Mutations in a minibinder designed against hemerythrin

The target was hemerythrin from Betaproteobacteria: MPCKECAMEWILWDETMNTGHAGLDEDHRKLVALINRLADGLTNHKGAAFCRDAFGQLVEHVQQHFAMEERLMAEHGYLDAERHKAHHATLFEEVRVLSDAIEAIGAGASPSVSLLDFLEVWLKHHIDGLDRSLAAAIPGS

The starting binder had this sequence: SSEEDIDEFFDWFIEYAREEYGEEIAEEVKRLAEVLREVTDDEDEESIYYRLLALFPMVTFLAELQNN

A model of the two together, with the target as the first chain:
Amino acid sequence: MPCKECAMEWILWDETMNTGHAGLDEDHRKLVALINRLADGLTNHKGAAFCRDAFGQLVEHVQQHFAMEERLMAEHGYLDAERHKAHHATLFEEVRVLSDAIEAIGAGASPSVSLLDFLEVWLKHHIDGLDRSLAAAIPGS
Amino acid sequence: SSEEDIDEFFDWFIEYAREEYGEEIAEEVKRLAEVLREVTDDEDEESIYYRLLALFPMVTFLAELQNN
């Protein structure tokens, strides 16, 4: 088991997550950090308001990250841009379903660790299924 | 065919959700499955795998919210 006094992260960044593009990798590290902030709130019982704020910040960053990628694709004439943007829409819809469900229940709702399991799979899908190909097709940093 | 296999999985998973968590959860899963099917027609096997893998924790989370 990880030691609580050391560092405890739900998603441990490793080198296989790097796409090789500094801008994409920086944004992905921020996504991981935001997911881990939510995980800290859930596993250390920081309260519903903290967890809703952490999830909201994650959703906002996802929107900004996808917008940055779409600008990057347009800037470089990425041949697969339309398919990539369609995948962004479905990936964001998955997150929106969760966000709307939390909002519908109201202030008393407390997300569970099941949300963290989903977000881990979701993040890996985005990196491995979409952004690794994008990074390979555009100039590195 | 892999499209037929994916459709059979979604149908099974919707019924699994209905049996385990009730009609409201099943309808949410059905709506999500309809969205996901729009992209799986041309997706490679890895992307389809990730989508299927994500369904279980998502349904568990939605069900936990309803019981909260």

All structures and binding outcomes here were predicted by computation, with no measured affinities behind them.

1. Arg51Asp replaced an arginine on binder helix 3 that formed a salt bridge with target Glu94, hydrogen-bonded to Thr90 and lay against His125. Predicted affinity was far lower than for the starting design, which remained the reference. No reliable binding mode emerged. Aspartate probably lacked the reach for these contacts and brought a negative charge near Glu94.

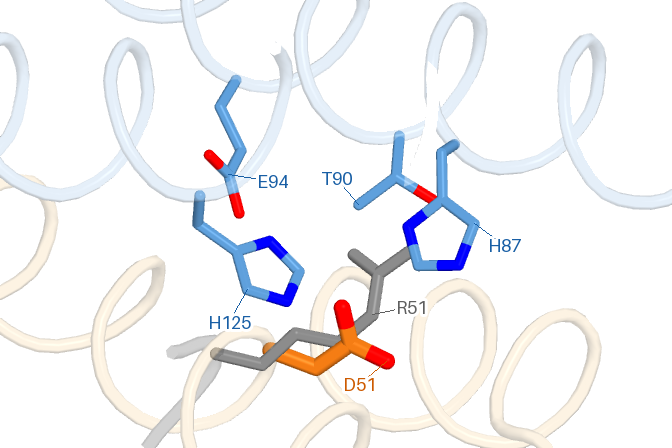
Arg51Asp, with the old side chain gray, the new one orange, and target His87, Thr90, Glu94 and His125 blue. Here and below, any dashes link polar atoms that lie close in one sampled model; a bond that most other predictions lack is treated as absent in the text.

2. Glu28Gln neutralized a helix 2 residue that grazed target Val97. Predicted affinity was higher, and this mutant became the reference. The glutamine made no persistent contact with the target, so the contacts did not explain the gain.

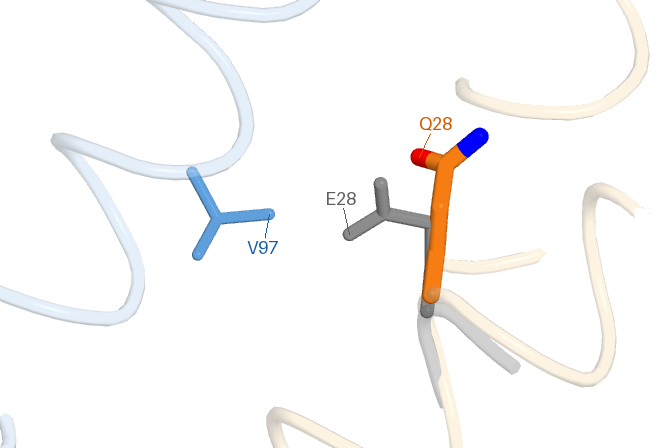
Glu28Gln beside target Val97.

3. Tyr50Asp and Pro57Ile both altered helix 3. The tyrosine had rested on target Lys124, His125 and Asp128, hydrogen-bonding to the last, while the proline met Asp117 and Phe118. The pair gave much lower predicted affinity and no dependable complex. Exchanging a ring for an acid near Asp128 may have hurt, but the proline's loss could also have contributed.

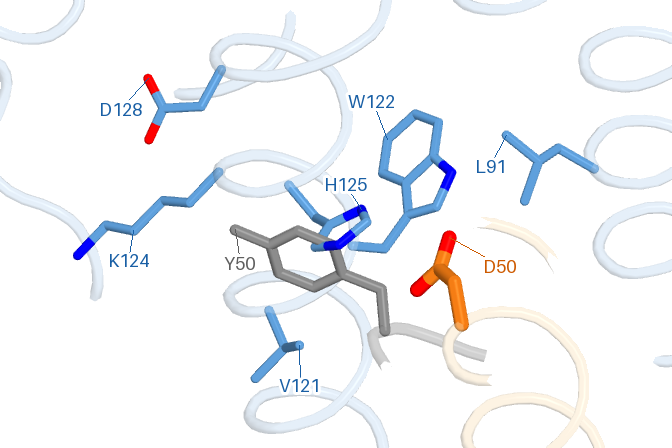
Tyr50Asp with target Val121, Lys124, His125 and Asp128.

4. Val39Met lengthened a helix 2 side chain that touched target Thr90. Predicted affinity came out lower. Methionine still reached Thr90, but binder Ala54 lost its contact with target Val121, suggesting that the longer side chain shifted how the binder sat.

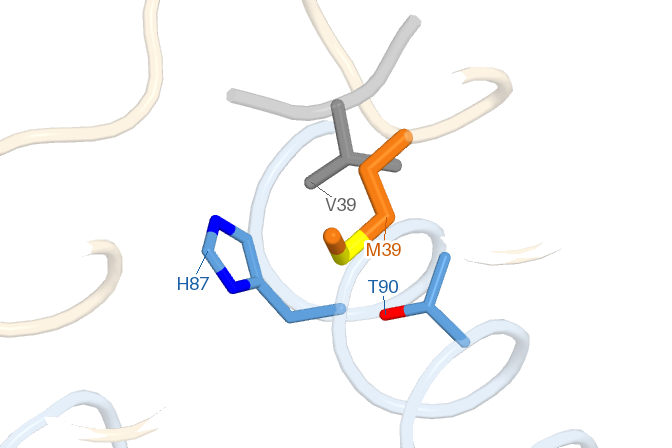
Val39Met near target His87 and Thr90.

5. Ser47Gly and Tyr50Trp changed two helix 3 residues, the serine hydrogen-bonded to target His125 and the tyrosine lying across Lys124, His125 and Asp128. This mutant had lower predicted affinity than the reference. Glycine only brushed His125, and tryptophan contacted target Val121, Lys124 and His125 without bonding to Asp128. The lost hydrogen bonds, or glycine's tendency to loosen a helix, could have been responsible.

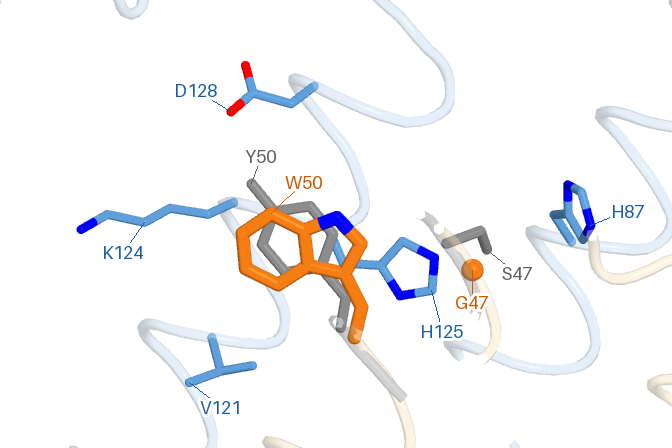
Tyr50Trp and Ser47Gly with target His87, Val121, Lys124, His125 and Asp128.

6. Val39Ile and Ala54Met enlarged the valine touching target Thr90 and a helix 3 alanine nestled against Phe118 and Val121. Predicted affinity was far lower, and the binder could not be placed with confidence. Crowding seemed likely, although either mutation could have caused it.

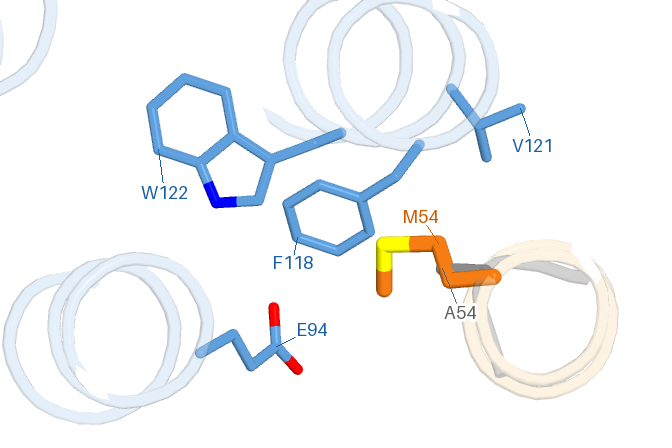
Ala54Met among target Glu94, Phe118, Val121 and Trp122.

7. Tyr50Pro and Glu64Ile lay toward opposite ends of helix 3, where the tyrosine met target Lys124, His125 and Asp128 and the glutamate hydrogen-bonded to Ser112 and Ser114. The result was a much lower predicted affinity, with no convincing bound arrangement. Proline may have distorted the helix, and an isoleucine side chain could not have bonded to the serines.

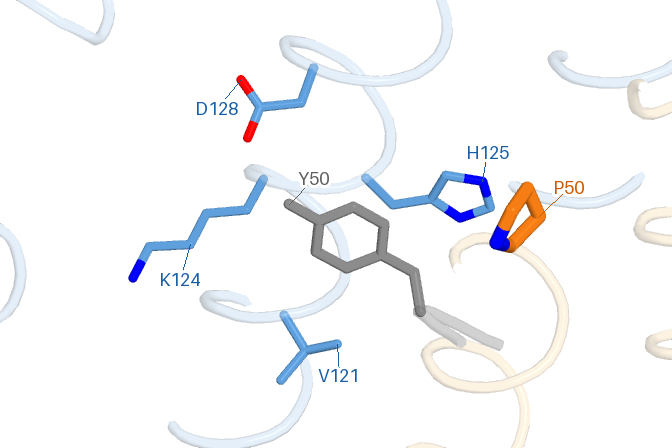
Tyr50Pro overlaid on the reference pose, with target Val121, Lys124, His125 and Asp128.

8. Leu36Phe and Leu65His replaced a helix 2 leucine that skimmed target Glu94 and a helix 3 leucine seated on Ala101 and Ile102. Predicted affinity fell far below that of the reference, and the binder's position was uncertain. Polar histidine may have suited that hydrophobic patch poorly, or phenylalanine may have been too bulky.

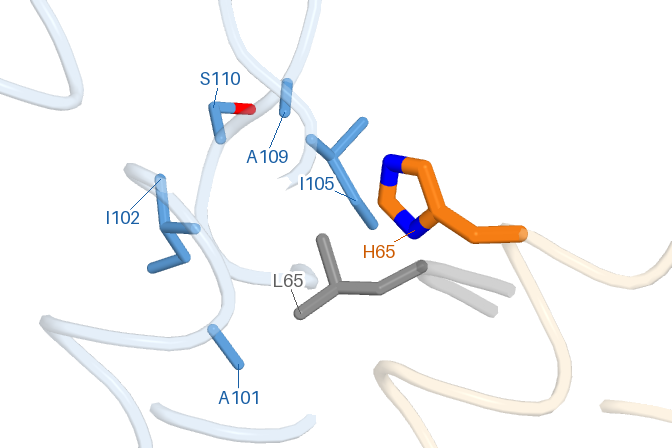
Leu65His near target Ala101, Ile102 and Ile105.

9. Tyr50Lys changed only the tyrosine lying on target Lys124, His125 and Asp128. Predicted affinity was lower. Lysine found no stable partner, and binder Ser47 lost its hydrogen bond to His125. Binder Glu43 also stopped resting on target His87, while helix 2 gained contacts with Ala86, Glu93 and Glu94. The ring apparently seated this end of helix 3 better than a flexible, charged chain did.

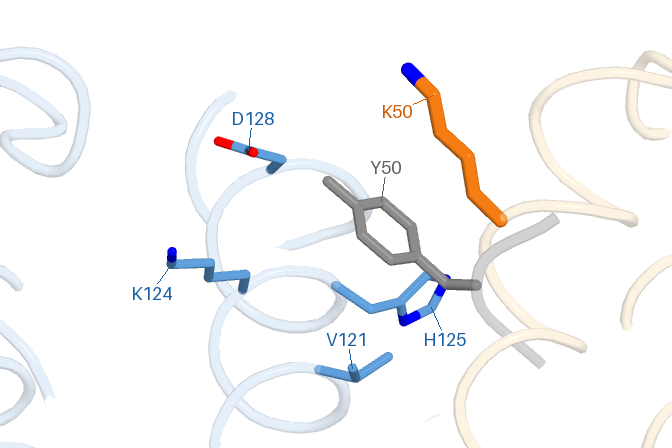
Tyr50Lys with target Val121, Lys124, His125 and Asp128.

10. Asp42Ser and Arg51Tyr replaced a loop aspartate in slight contact with target Arg83 and the arginine that engaged Thr90, Glu94 and His125. Predicted affinity was higher, and both mutations joined Glu28Gln in the reference. Serine made no lasting contact, whereas tyrosine lay against target His87 and Thr90 and hydrogen-bonded to His87. Binder Arg31 gained target Val97 and a salt bridge to Asp100, and binder Glu46 no longer sat near the like-charged target Asp128. The new ring was a plausible source of the gain, though it was not tested alone. Evidently the Glu94 salt bridge was dispensable.

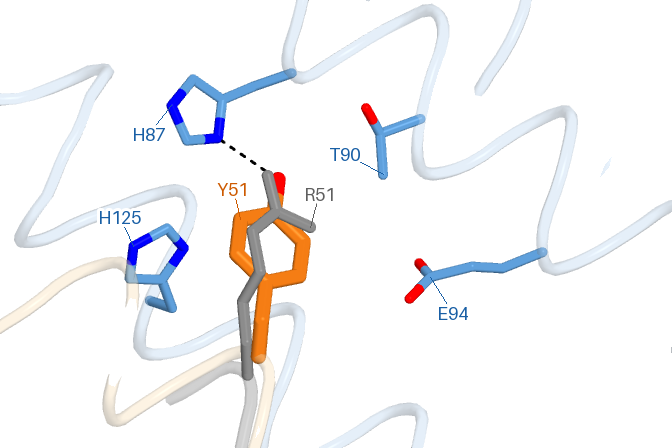
Arg51Tyr with target His87, Thr90, Glu94 and His125.

11. Val35Ala and Tyr50Asp shortened a helix 2 valine touching target Thr90 and Glu93, and the tyrosine that now rested on Val121, Trp122 and His125. Much lower predicted affinity followed, without a well-defined complex. Both mutations removed nonpolar surface, which probably left the two helices with too little grip.

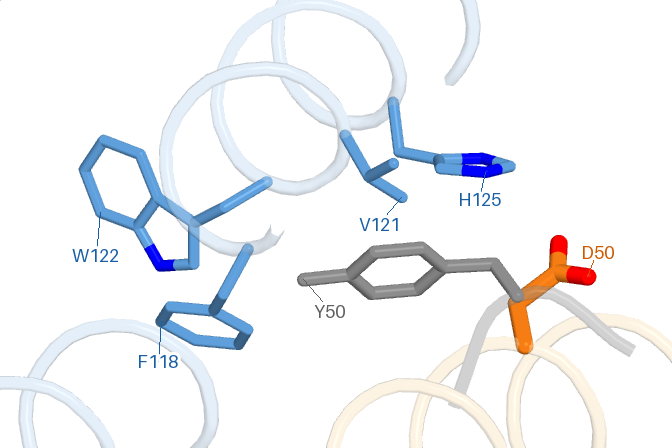
Tyr50Asp with target Phe118, Val121, Trp122 and His125.

12. Leu32Met and Leu62Ile exchanged a helix 2 leucine contacting target Glu94 and Val97 and a helix 3 leucine contacting Leu98. Predicted affinity was far lower, and no trustworthy placement was found. Both side chains stayed hydrophobic, so shape probably mattered at one site or both.

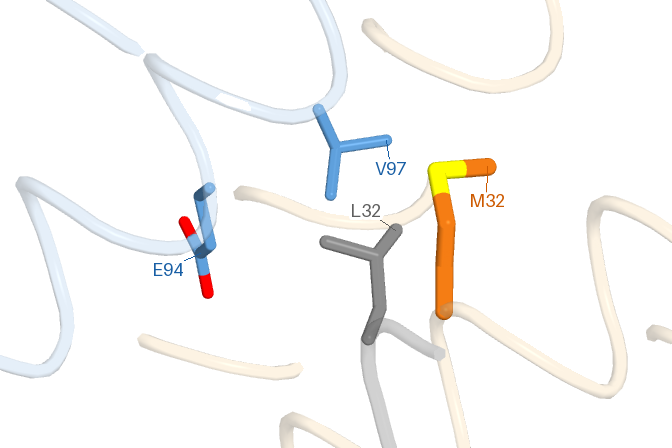
Leu32Met beside target Glu94 and Val97.

13. Glu43Ser and Tyr50Arg altered a loop glutamate, salt-bridged to target Arg83 and hydrogen-bonded to His87, and the tyrosine on Val121, Trp122 and His125. The mutant's predicted affinity was much lower, and its binding mode was unresolved. Serine could not have kept the salt bridge, and arginine may have fitted the largely nonpolar tyrosine site badly.

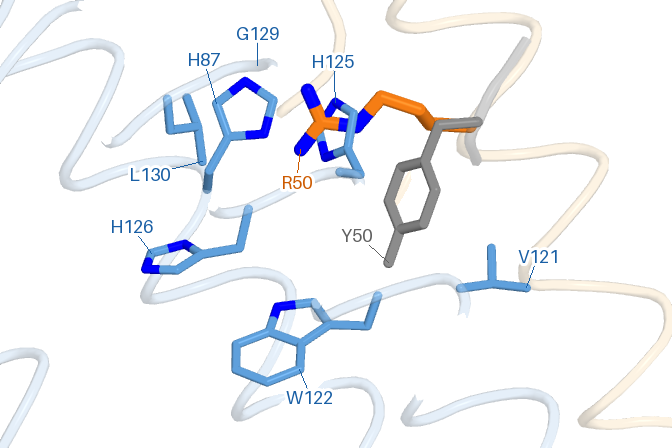
Tyr50Arg overlaid on the reference pose, near target Val121, Trp122 and His125.

14. Leu36Met and Thr60Ser changed the leucine lightly touching target Thr90 and Glu94 and a helix 3 threonine set against Ser114. Predicted affinity ended up far lower. Methionine grazed Glu94, and serine kept only a slight contact with Ser114. Binder Arg31 left target Val97 and binder Ser47 lost its bond to target His125, although binder Asp44 gained a salt bridge to target Arg83. These modest shifts did not readily explain so large a drop.

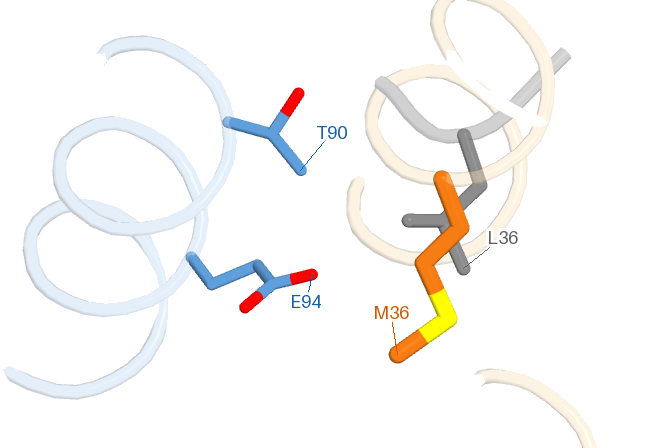
Leu36Met near target Thr90 and Glu94.

15. Leu36Ile and Met58Ala changed that same leucine by target Thr90 and Glu94, and a helix 3 methionine touching Glu94, Leu98 and Phe118. Predicted affinity was higher, making this mutant the reference. Isoleucine kept the light contacts, and alanine retained Leu98 and Phe118. Binder Val35 gained a backbone hydrogen bond to target Thr90, and binder Val39 and Tyr50 reached target Ala86 and Lys124, respectively. The salt bridges from binder Arg31 and Glu43 were lost. The smaller residue at 58 may have let the helices settle closer, but neither mutation was isolated.

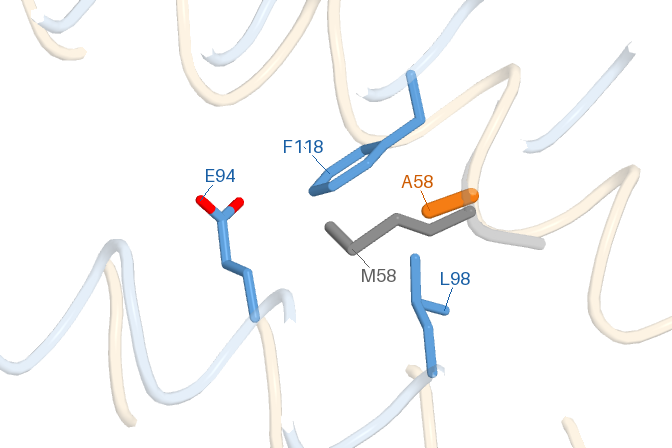
Met58Ala with target Glu94, Leu98 and Phe118.

16. Val39Leu and Leu62Arg replaced the valine now against target Ala86, His87 and Thr90 and the leucine on Leu98. Predicted affinity was far lower than for the reference, and no secure complex was modelled. Arginine probably put a charge against a hydrophobic surface, while leucine may have crowded the valine's site.

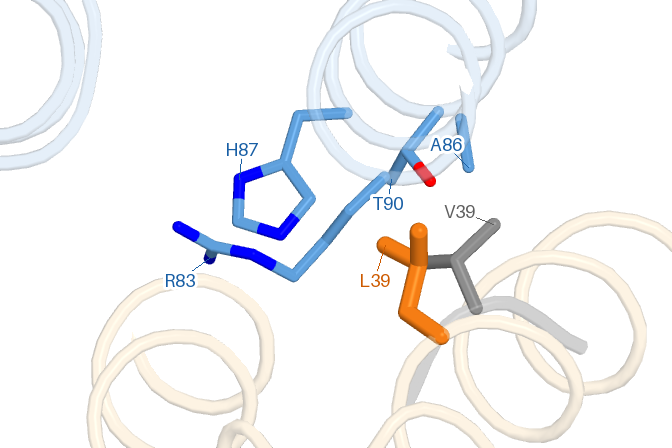
Val39Leu among target Arg83, Ala86, His87 and Thr90.

The best design was mutant 15, which carried Glu28Gln, Leu36Ile, Asp42Ser, Arg51Tyr and Met58Ala and had far higher predicted affinity than the start. Its sequence was: SSEEDIDEFFDWFIEYAREEYGEEIAEQVKRLAEVIREVTDSEDEESIYYYLLALFPAVTFLAELQNN

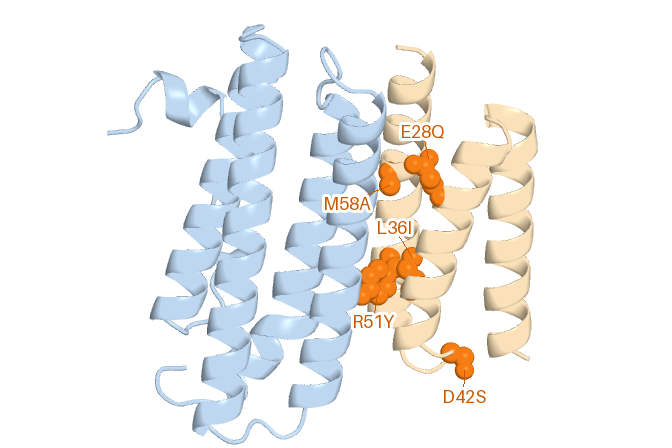
The final complex, with the target pale blue, the binder pale orange and the mutated side chains as orange spheres.

The predictions favored a closely fitted, largely nonpolar face on binder helix 3. At one end, Tyr50 lay against target Lys124 and His125, and Tyr51 hydrogen-bonded to target His87. In the middle, the binder's compact Ala54, Pro57 and Ala58 surrounded target Phe118. Farther along, binder Phe61, Leu62 and Leu65 covered the target patch around Leu98 and Ile102, while binder Glu64 bonded to target Ser112 and Ser114. Helix 2 added aliphatic contacts through Leu32, Val35 and Val39, spanning target Ala86 to Val97, and peripheral salt bridges appeared exchangeable.

The predictions disfavored aspartate at binder position 51, lysine at 50 and methionine at 39, each tested alone. Every other mutant that replaced Tyr50 or enlarged Val39 also had lower predicted affinity, as did those with bulk at 54 or polar residues at 62 or 65, though these cautions rested on paired mutations.